Reading a nanobody's interface with Mini-ribonuclease 3

The starting design is a nanobody that sits against Mini-ribonuclease 3 from Oscillospiraceae, meeting it with all three CDR loops and some framework. The binding effects described here are predictions, judged from interfaces that were themselves modelled rather than measured.

The target, possibly one domain of the protein: MLEEIRKSFAGRFLKPSQYSALTLAYIGDCVYELYVRSYLIRQTDYKVNMLHKKATKFVCAKAQAEFYHKIEGMLTEEESAVFHRGRNTKSQPPKNANVSDYRIATGVEALIGYLYLKQEDSRLSQLMEYLFV

The starting nanobody: QVQLQESGGGLVQAGGSLRLSCAASGNIDLIKAMGWYRQAPGKEREFVAAINSAGLPVYADSVKGRFTISRDNAKNTVYLQMNSLKPEDTAVYYCASGFLDYWGQGTQVTVSS

Computed backbone of the complex, before any changes:
């Protein structure tokens, strides 16, 4: 499915390295959440309110920061650079958010968006497994 | 749908070693990464280590260099080799998978000084 979505817009994307970190995080947020929700519904037919509760536990900034801390040591130099571009982007976190978690979450989303646009679907899946443990 | 069974806990002196096992059964197709958490009395459950389906391990900082996680995909079993154990490693160790929905019953590890 991800490959077919990209094919629908073939020739219209910039090279992944040419996008700003916030643009990478923009698409990465969607890809990350699609991955989480797809995983949740393949296990059982939960009621929608339970799906929401479970998904929220994995898409919130704290969960994305915990995910990053698990995987940071296995990132390539290129991947780590993309993460840091996203984390170092100056942004205004929500009023009650942990600033460190919010910045790390932006870095995670930028990394996910980068891997998506690079068509690194196998690498993306290998990293995403650590959300499920 | 998935059952996780831990074994290998016990009492050991500081500096000693233990090896924990976690055997998975049931709908094993639902299992990708498997991992270990631990909970000491009066403390929150904390991440220890995990290993993905490709065999790539990750570790909490507190255990790096002392603990080694591995898996045998043919047996659907994950192992935690714990070396140079310290009293602060004393906890109930839990095997986990599946959005943390599948947990073992836990195995006690006690490290005496």
């Amino acid at each position: 499915m991800l490959e077919e979505i990209r094919k629908s817009f073939a020739g219209r994307f910039l090279k992944p390295s040419q996008y700003s970190a916030l643009t990478l995080a923009y698409i990465g947020d969607c890809v990350y959440e699609l991955y989480v929700r797809s995983y949740l519904i393949r296990q059982t037919d939960y009621k929608v309110n339970m799906l929401h509760k479970k998904a929220t536990k994995f898409v919130c900034a704290k969960a994305q920061a915990e995910f990053y801390h698990k995987i940071e040591g296995m990132l390539t130099e290129e991947e780590s650079a993309v993460f840091h571009r996203g984390r170092n982007t100056k942004s205004q976190p929500p009023k009650n958010a942990n600033v460190s978690d919010y910045r790390i979450a932006t870095g995670v989303e930028a990394l996910i968006g980068y891997l998506y646009l690079k068509q690194e679907d196998s690498r993306l899946s290998q990293l995403m497994e650590y959300l499920f443990v | 749908q998935v059952q996780l069974q831990e074994s290998g806990g016990g009492l050991v002196q500081a500096g000693g070693s233990l090896r924990l096992s976690c055997a998975a059964s049931g709908n094993i197709d639902l299992i990708k990464a498997m991992g270990w958490y631990r909970q000491a009395p009066g403390k929150e459950r904390e991440f220890v280590a995990a290993i993905n389906s490709a065999g790539l391990p990750v570790y909490a900082d507190s255990v790096k260099g002392r603990f080694t996680i591995s898996r045998d995909n043919a047996k659907n079993t994950v192992y935690l080799q714990m070396n140079s154990l310290k009293p602060e490693d004393t906890a109930v160790y839990y095997c986990a998978s599946g959005f943390l929905d599948y947990w073992g019953q836990g195995t006690q590890v006690t490290v005496s000084s």

Numbering is sequential along each chain, not by antibody convention. CDR1 and CDR2 lie along the target's helical E129 and Y130 and its terminal V133, CDR3 reaches Y39 and F132, and the framework meets K70. Each mutant is made from the best design so far, the incumbent, and compared with it. Substitutions are always in the binder.

1. What follows from N to R at position 52 and S to P at position 97? N52 hydrogen-bonds to the target's Q126 and Y130, while S97 grazes F132. The mutant comes out behind in the prediction. R52 gains a salt bridge to E129, but the hydrogen bonds from binder positions 33, 52 and 53 vanish, and P97 adds little. The bridge probably cannot replace that network.

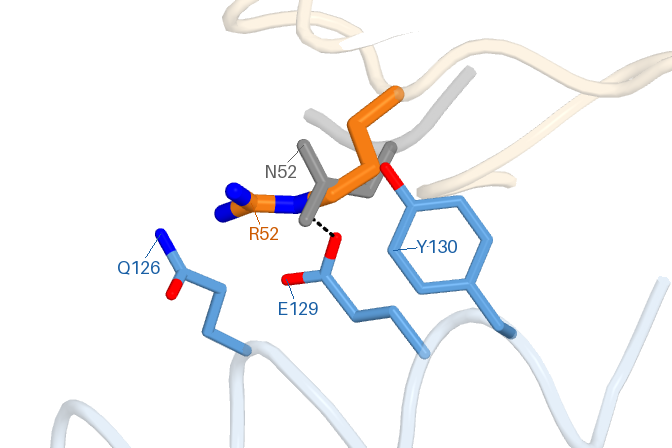
N to R at position 52 near Q126, E129 and Y130, with the old side chain gray, the new one orange and target residues blue. Throughout, dashed lines are the polar contacts of just the one model drawn; some don't hold up in repeat predictions, and the text doesn't count them.

2. How does I to W at position 51 fare with N to T at position 52? I51 only brushes the target's Y130, which N52 both packs against and bonds to. This mutant is far less likely to bind, by the model. No reliable placement emerges; added bulk or the loss of asparagine could be responsible.

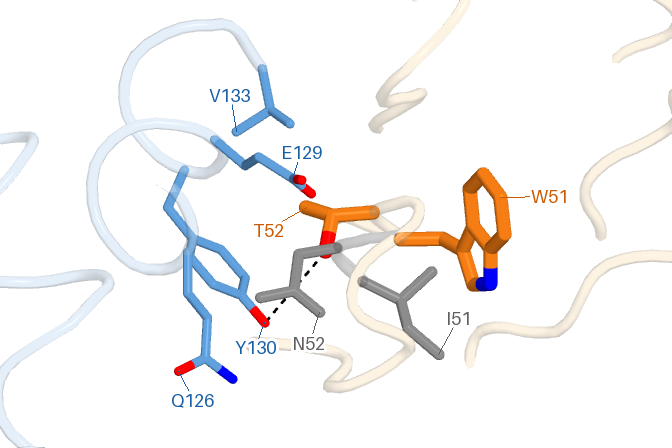
I to W at position 51 and N to T at position 52, near Q126, E129, Y130 and V133.

3. What about G to W at position 35 and S to N at position 53? G35 lies just within reach of the target's V133, and S53 hydrogen-bonds to E129. The pair is predicted to diminish binding sharply. The model cannot settle on an arrangement, so crowding and disturbed bonds to E129 are only guesses.

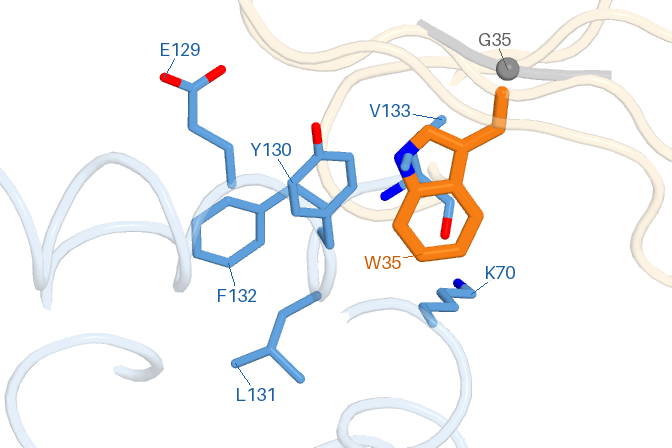
G to W at position 35, overlaid on the incumbent's pose near E129, Y130 and V133.

4. Now take A to K at position 33 and V to S at position 58: what happens? A33 nestles against the target's E129 and V133, its backbone bonding to E129, and V58 rests on K70 and Y130. The mutant falls far behind in the prediction. Its position is uncertain, but lysine may not fit alanine's space, and serine offers less nonpolar surface than valine.

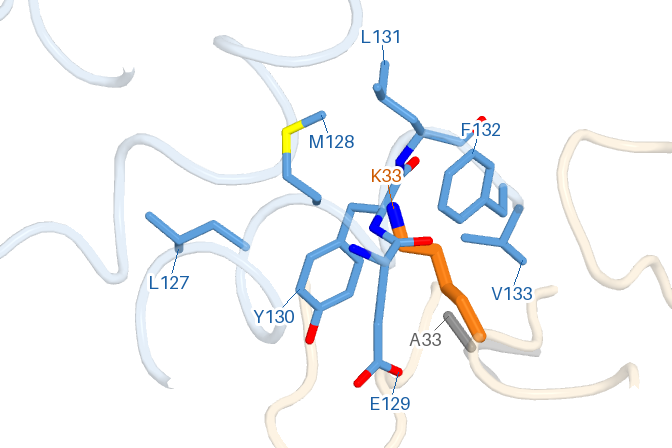
A to K at position 33, overlaid on the incumbent's pose near E129, Y130 and V133.

5. And if A to K at position 33 comes with L to V at position 56? A33 contacts the target's E129 and V133, and L56 bonds through its backbone to Y130. This is expected to hurt badly. Again no dependable complex appears. Suspicion falls on the shared lysine, although it is never tested alone.

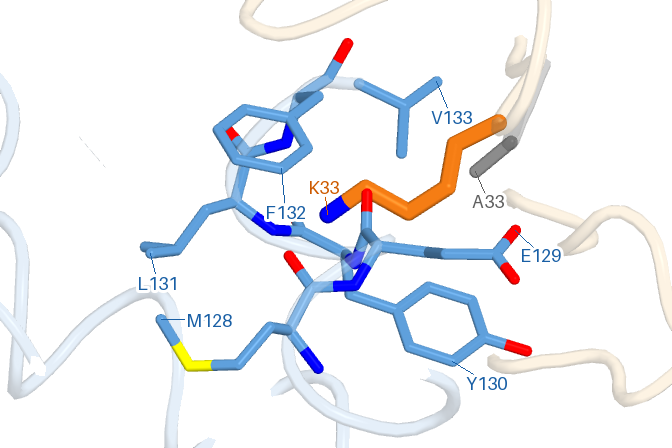
A to K at position 33, overlaid on the incumbent's pose beside E129, F132 and V133.

6. Where do I to N at position 51 and S to Q at position 53 lead? I51 skims the target's Y130, and S53 holds E129 by both backbone and side chain. The mutant is less likely to bind, by the model. N51 still skims Y130, but Q53 finds no lasting partner, and the binder's A33 and A50 lose packing. Serine's short reach seems to suit E129.

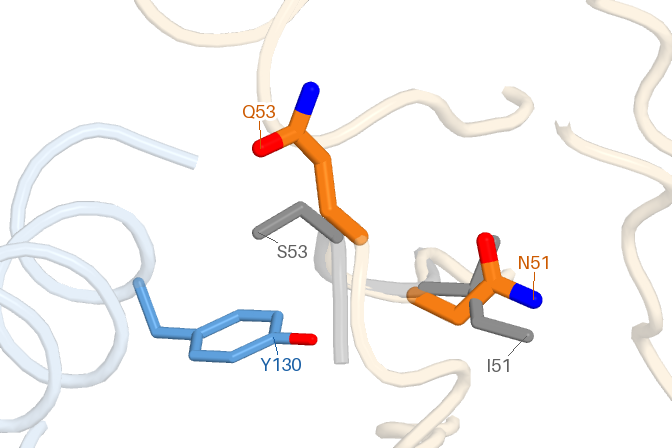
I to N at position 51 and S to Q at position 53 near Y130, with the old binder overlaid on the new pose.

7. What comes of L to W at position 30 and G to W at position 35? L30 leans on the target's Q43 and bonds to Y39 through its backbone; G35 hardly reaches V133. Together they are predicted to diminish binding. W30 has no steady contact, and W35 packs on V133 in a shifted pose that separates the binder's A33 and A50 from that valine. Tryptophan can evidently enter here, but perhaps only by displacing its neighbours.

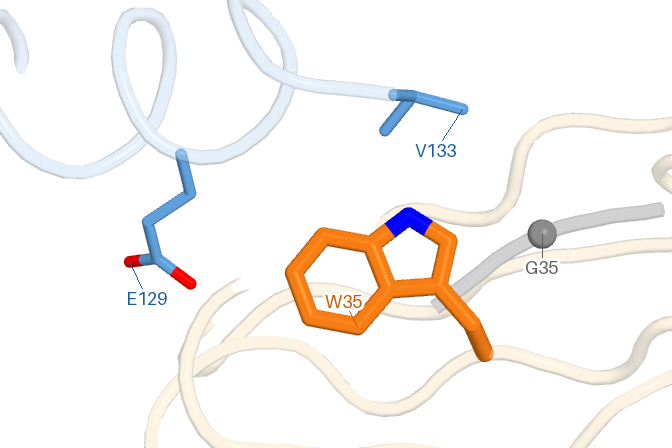
G to W at position 35, near E129 and V133.

8. What does G to L at position 98 do alone? The glycine makes a backbone-to-backbone hydrogen bond with the target's F132. The substitution is expected to hurt. That bond goes, and L98 packs on E129 while the binder's K32 and A33 lose their hold there. The leucine appears to compete with CDR1 for space.

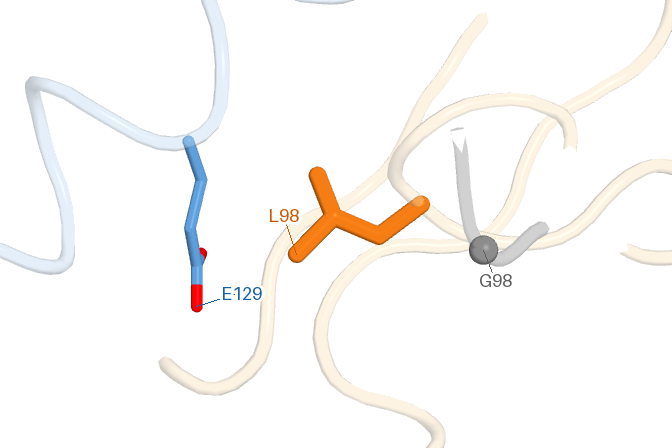
G to L at position 98 near E129, with the old binder overlaid on the new pose.

9. How much does L to F at position 100 matter? L100 packs against the target's V133. The prediction is essentially unchanged, and the incumbent stays. F100 keeps no consistent contact, suggesting that the leucine's packing contributes little in this design.

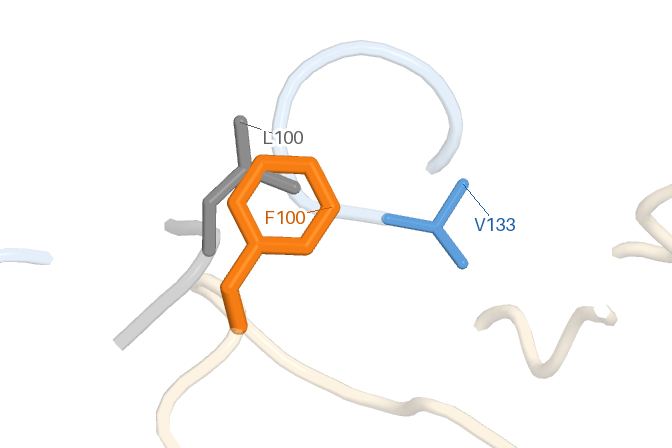
L to F at position 100, near V133.

10. What results from L to Q at position 56 and G to S at position 98? Their backbones bond to the target's Y130 and F132, respectively. The mutant comes out ahead in the prediction and becomes the incumbent. Q56 keeps its bond and adds packing on M74, while S98 merely grazes F132. Glutamine's reach may help, and serine may avoid the crowding seen with leucine, but the credit cannot be divided.

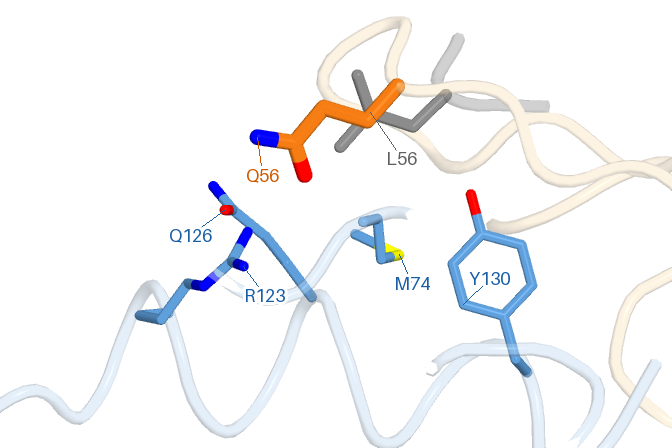
L to Q at position 56, near M74, R123, Q126 and Y130.

11. What is the effect of K to L at position 32? K32 packs on the target's E129. The substitution is predicted to boost binding and is carried forward. L32 packs there too, while the binder's N52 gains a hydrogen bond to Y130 and the S98 backbone gains one to Y39. CDR3 gives up contacts with F132 and V133. Shedding a long, charged side chain may let the loops settle differently.

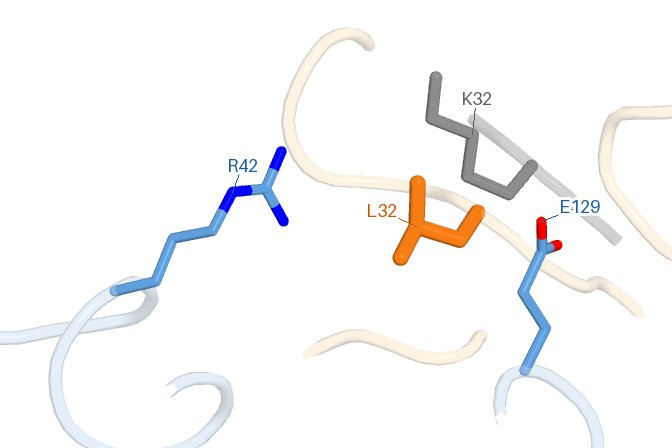
K to L at position 32, near R42 and E129.

12. How do A to V at position 54 and F to I at position 99 play out? A54 touches the target's Q126; F99 by now packs on Q43, its backbone bonding to Y39. This mutant is more likely to bind, by the model, and takes over as incumbent. V54 stays on Q126 and I99 makes only glancing contact, but the binder's L100 now packs on Y39 and bonds through its backbone to Y39 and Q43. The gain may come from reseating CDR3, though neither substitution is isolated.

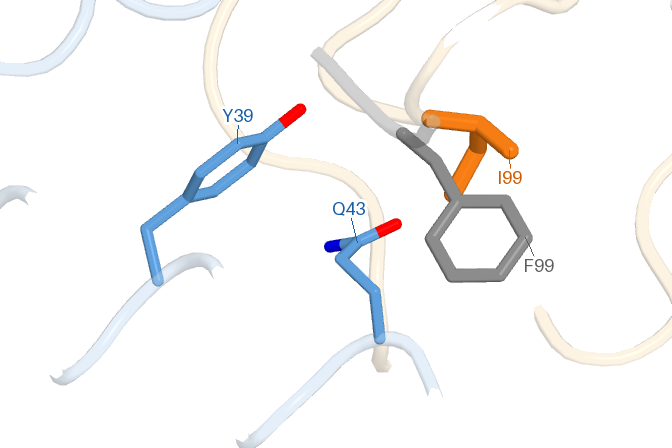
F to I at position 99, near Y39 and Q43.

13. What happens with L to F at position 30 and D to E at position 101? L30 now rests on the target's R42, and D101 forms a salt bridge with K54. The mutant finishes about level in the prediction and is not kept. F30 also reaches Q43, and E101 bridges to both K54 and K57. These extra contacts may be too exposed to count for much.

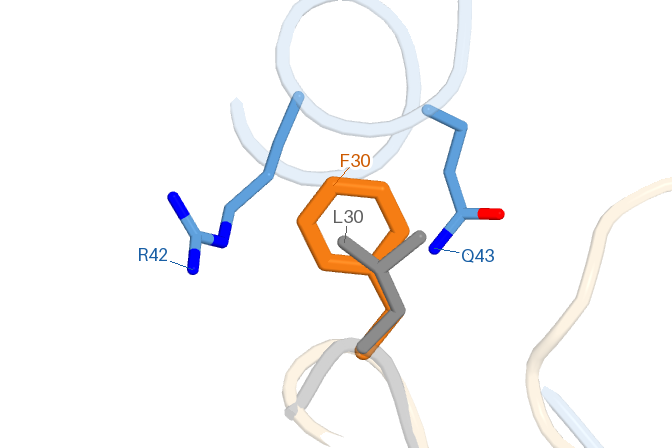
L to F at position 30, near R42 and Q43.

14. What about L to N at position 32? L32 lies against the target's E129. Predicted binding hardly moves, so leucine stays. N32 makes the same contact, which suggests that the earlier gain owes more to removing lysine than to adding a hydrophobic group.

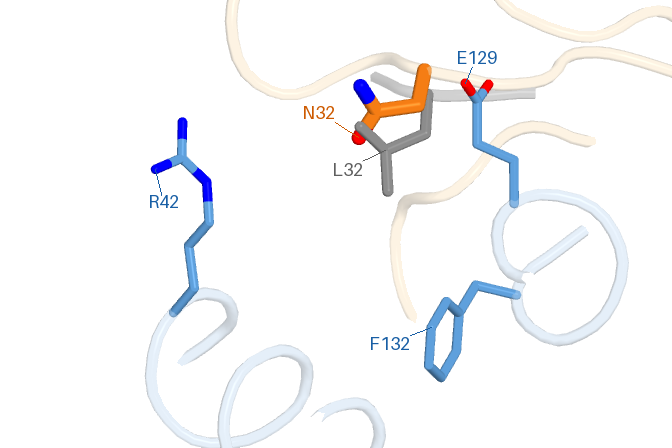
L to N at position 32, near R42, E129 and F132.

15. Does the model distinguish L to I at position 100? L100 packs on the target's Y39, Q43 and F58, with backbone bonds to Y39 and Q43. The substitution is expected neither to help nor to hurt, and the incumbent stands. I100 keeps the Q43 bond but packs on K54 instead. New contacts from the binder's S98 to Q43 and D101 to K57 may offset the losses.

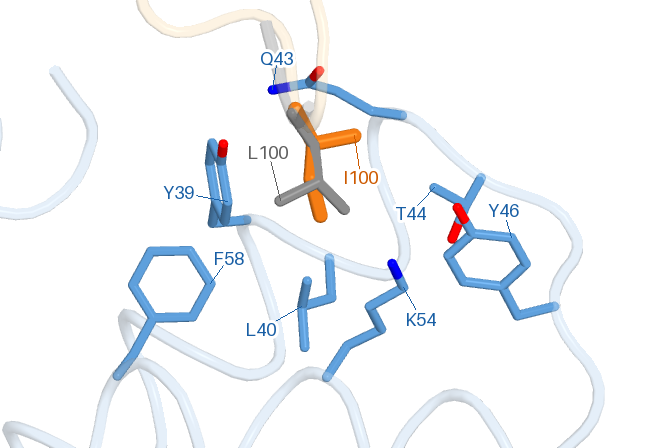
L to I at position 100, near Y39, Q43, K54 and F58.

16. What do S to F at position 97 and S to I at position 98 bring? S97 brushes the target's F132 and V133, and the S98 backbone bonds to Y39. The mutant comes out behind in the prediction. F97 packs on Y39 and V133, and I98 packs on F58 and V133 and bonds to the F132 backbone. However, the binder's L100 loses its bonds to Y39 and Q43, and N52 its bond to Q126. The added bulk seems to cost more than its packing returns.

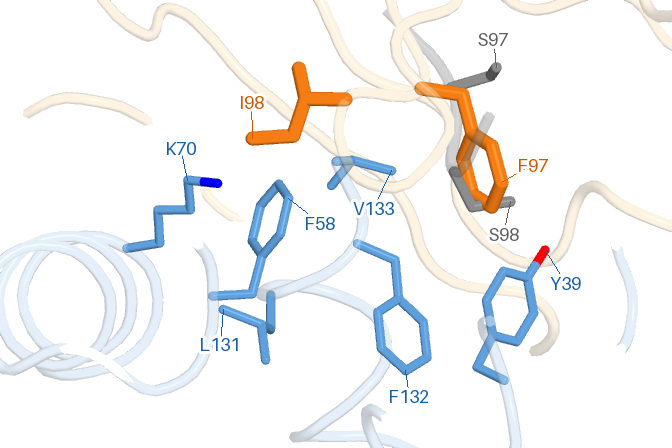
S to F at position 97 and S to I at position 98 near Y39, F58, F132 and V133, with the old binder overlaid on the new pose.

The best design overall is mutant 12, which comes out far ahead of the start in the prediction and has a confidently modelled interface. It carries K to L at position 32, A to V at position 54, L to Q at position 56, G to S at position 98 and F to I at position 99.

Its sequence: QVQLQESGGGLVQAGGSLRLSCAASGNIDLILAMGWYRQAPGKEREFVAAINSVGQPVYADSVKGRFTISRDNAKNTVYLQMNSLKPEDTAVYYCASSILDYWGQGTQVTVSS

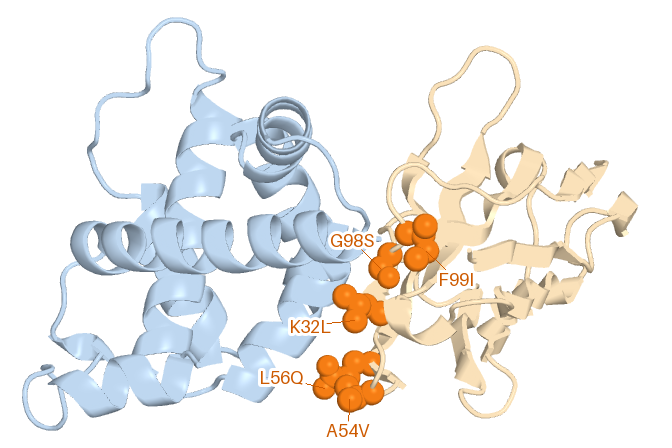
The final complex, with the target pale blue, the binder pale orange and side chains that differ from the start as orange spheres.

Against this target, the predictions favor a close fit around its Q126, E129, Y130 and V133. The binder supplies this with small A33 and G35 and short, polar N52 and S53, while its Y37, F47 and V58 cover the target's K70 and its Q56 reaches M74. Binder position 32 does better with uncharged leucine or asparagine than with lysine.

In CDR3, the predictions favor a small residue at 98, backbone bonds to the target's Y39 and Q43, and leucine or isoleucine at 100. Either acid at 101 can pair with the target's K54. They disfavor mutants with larger side chains at binder positions 33, 35, 52, 53, 97 or 98, though most of that evidence comes from paired substitutions. Above all, avoid adding packing or a salt bridge at the expense of the hydrogen bonds to E129, Y130, Y39 and Q43.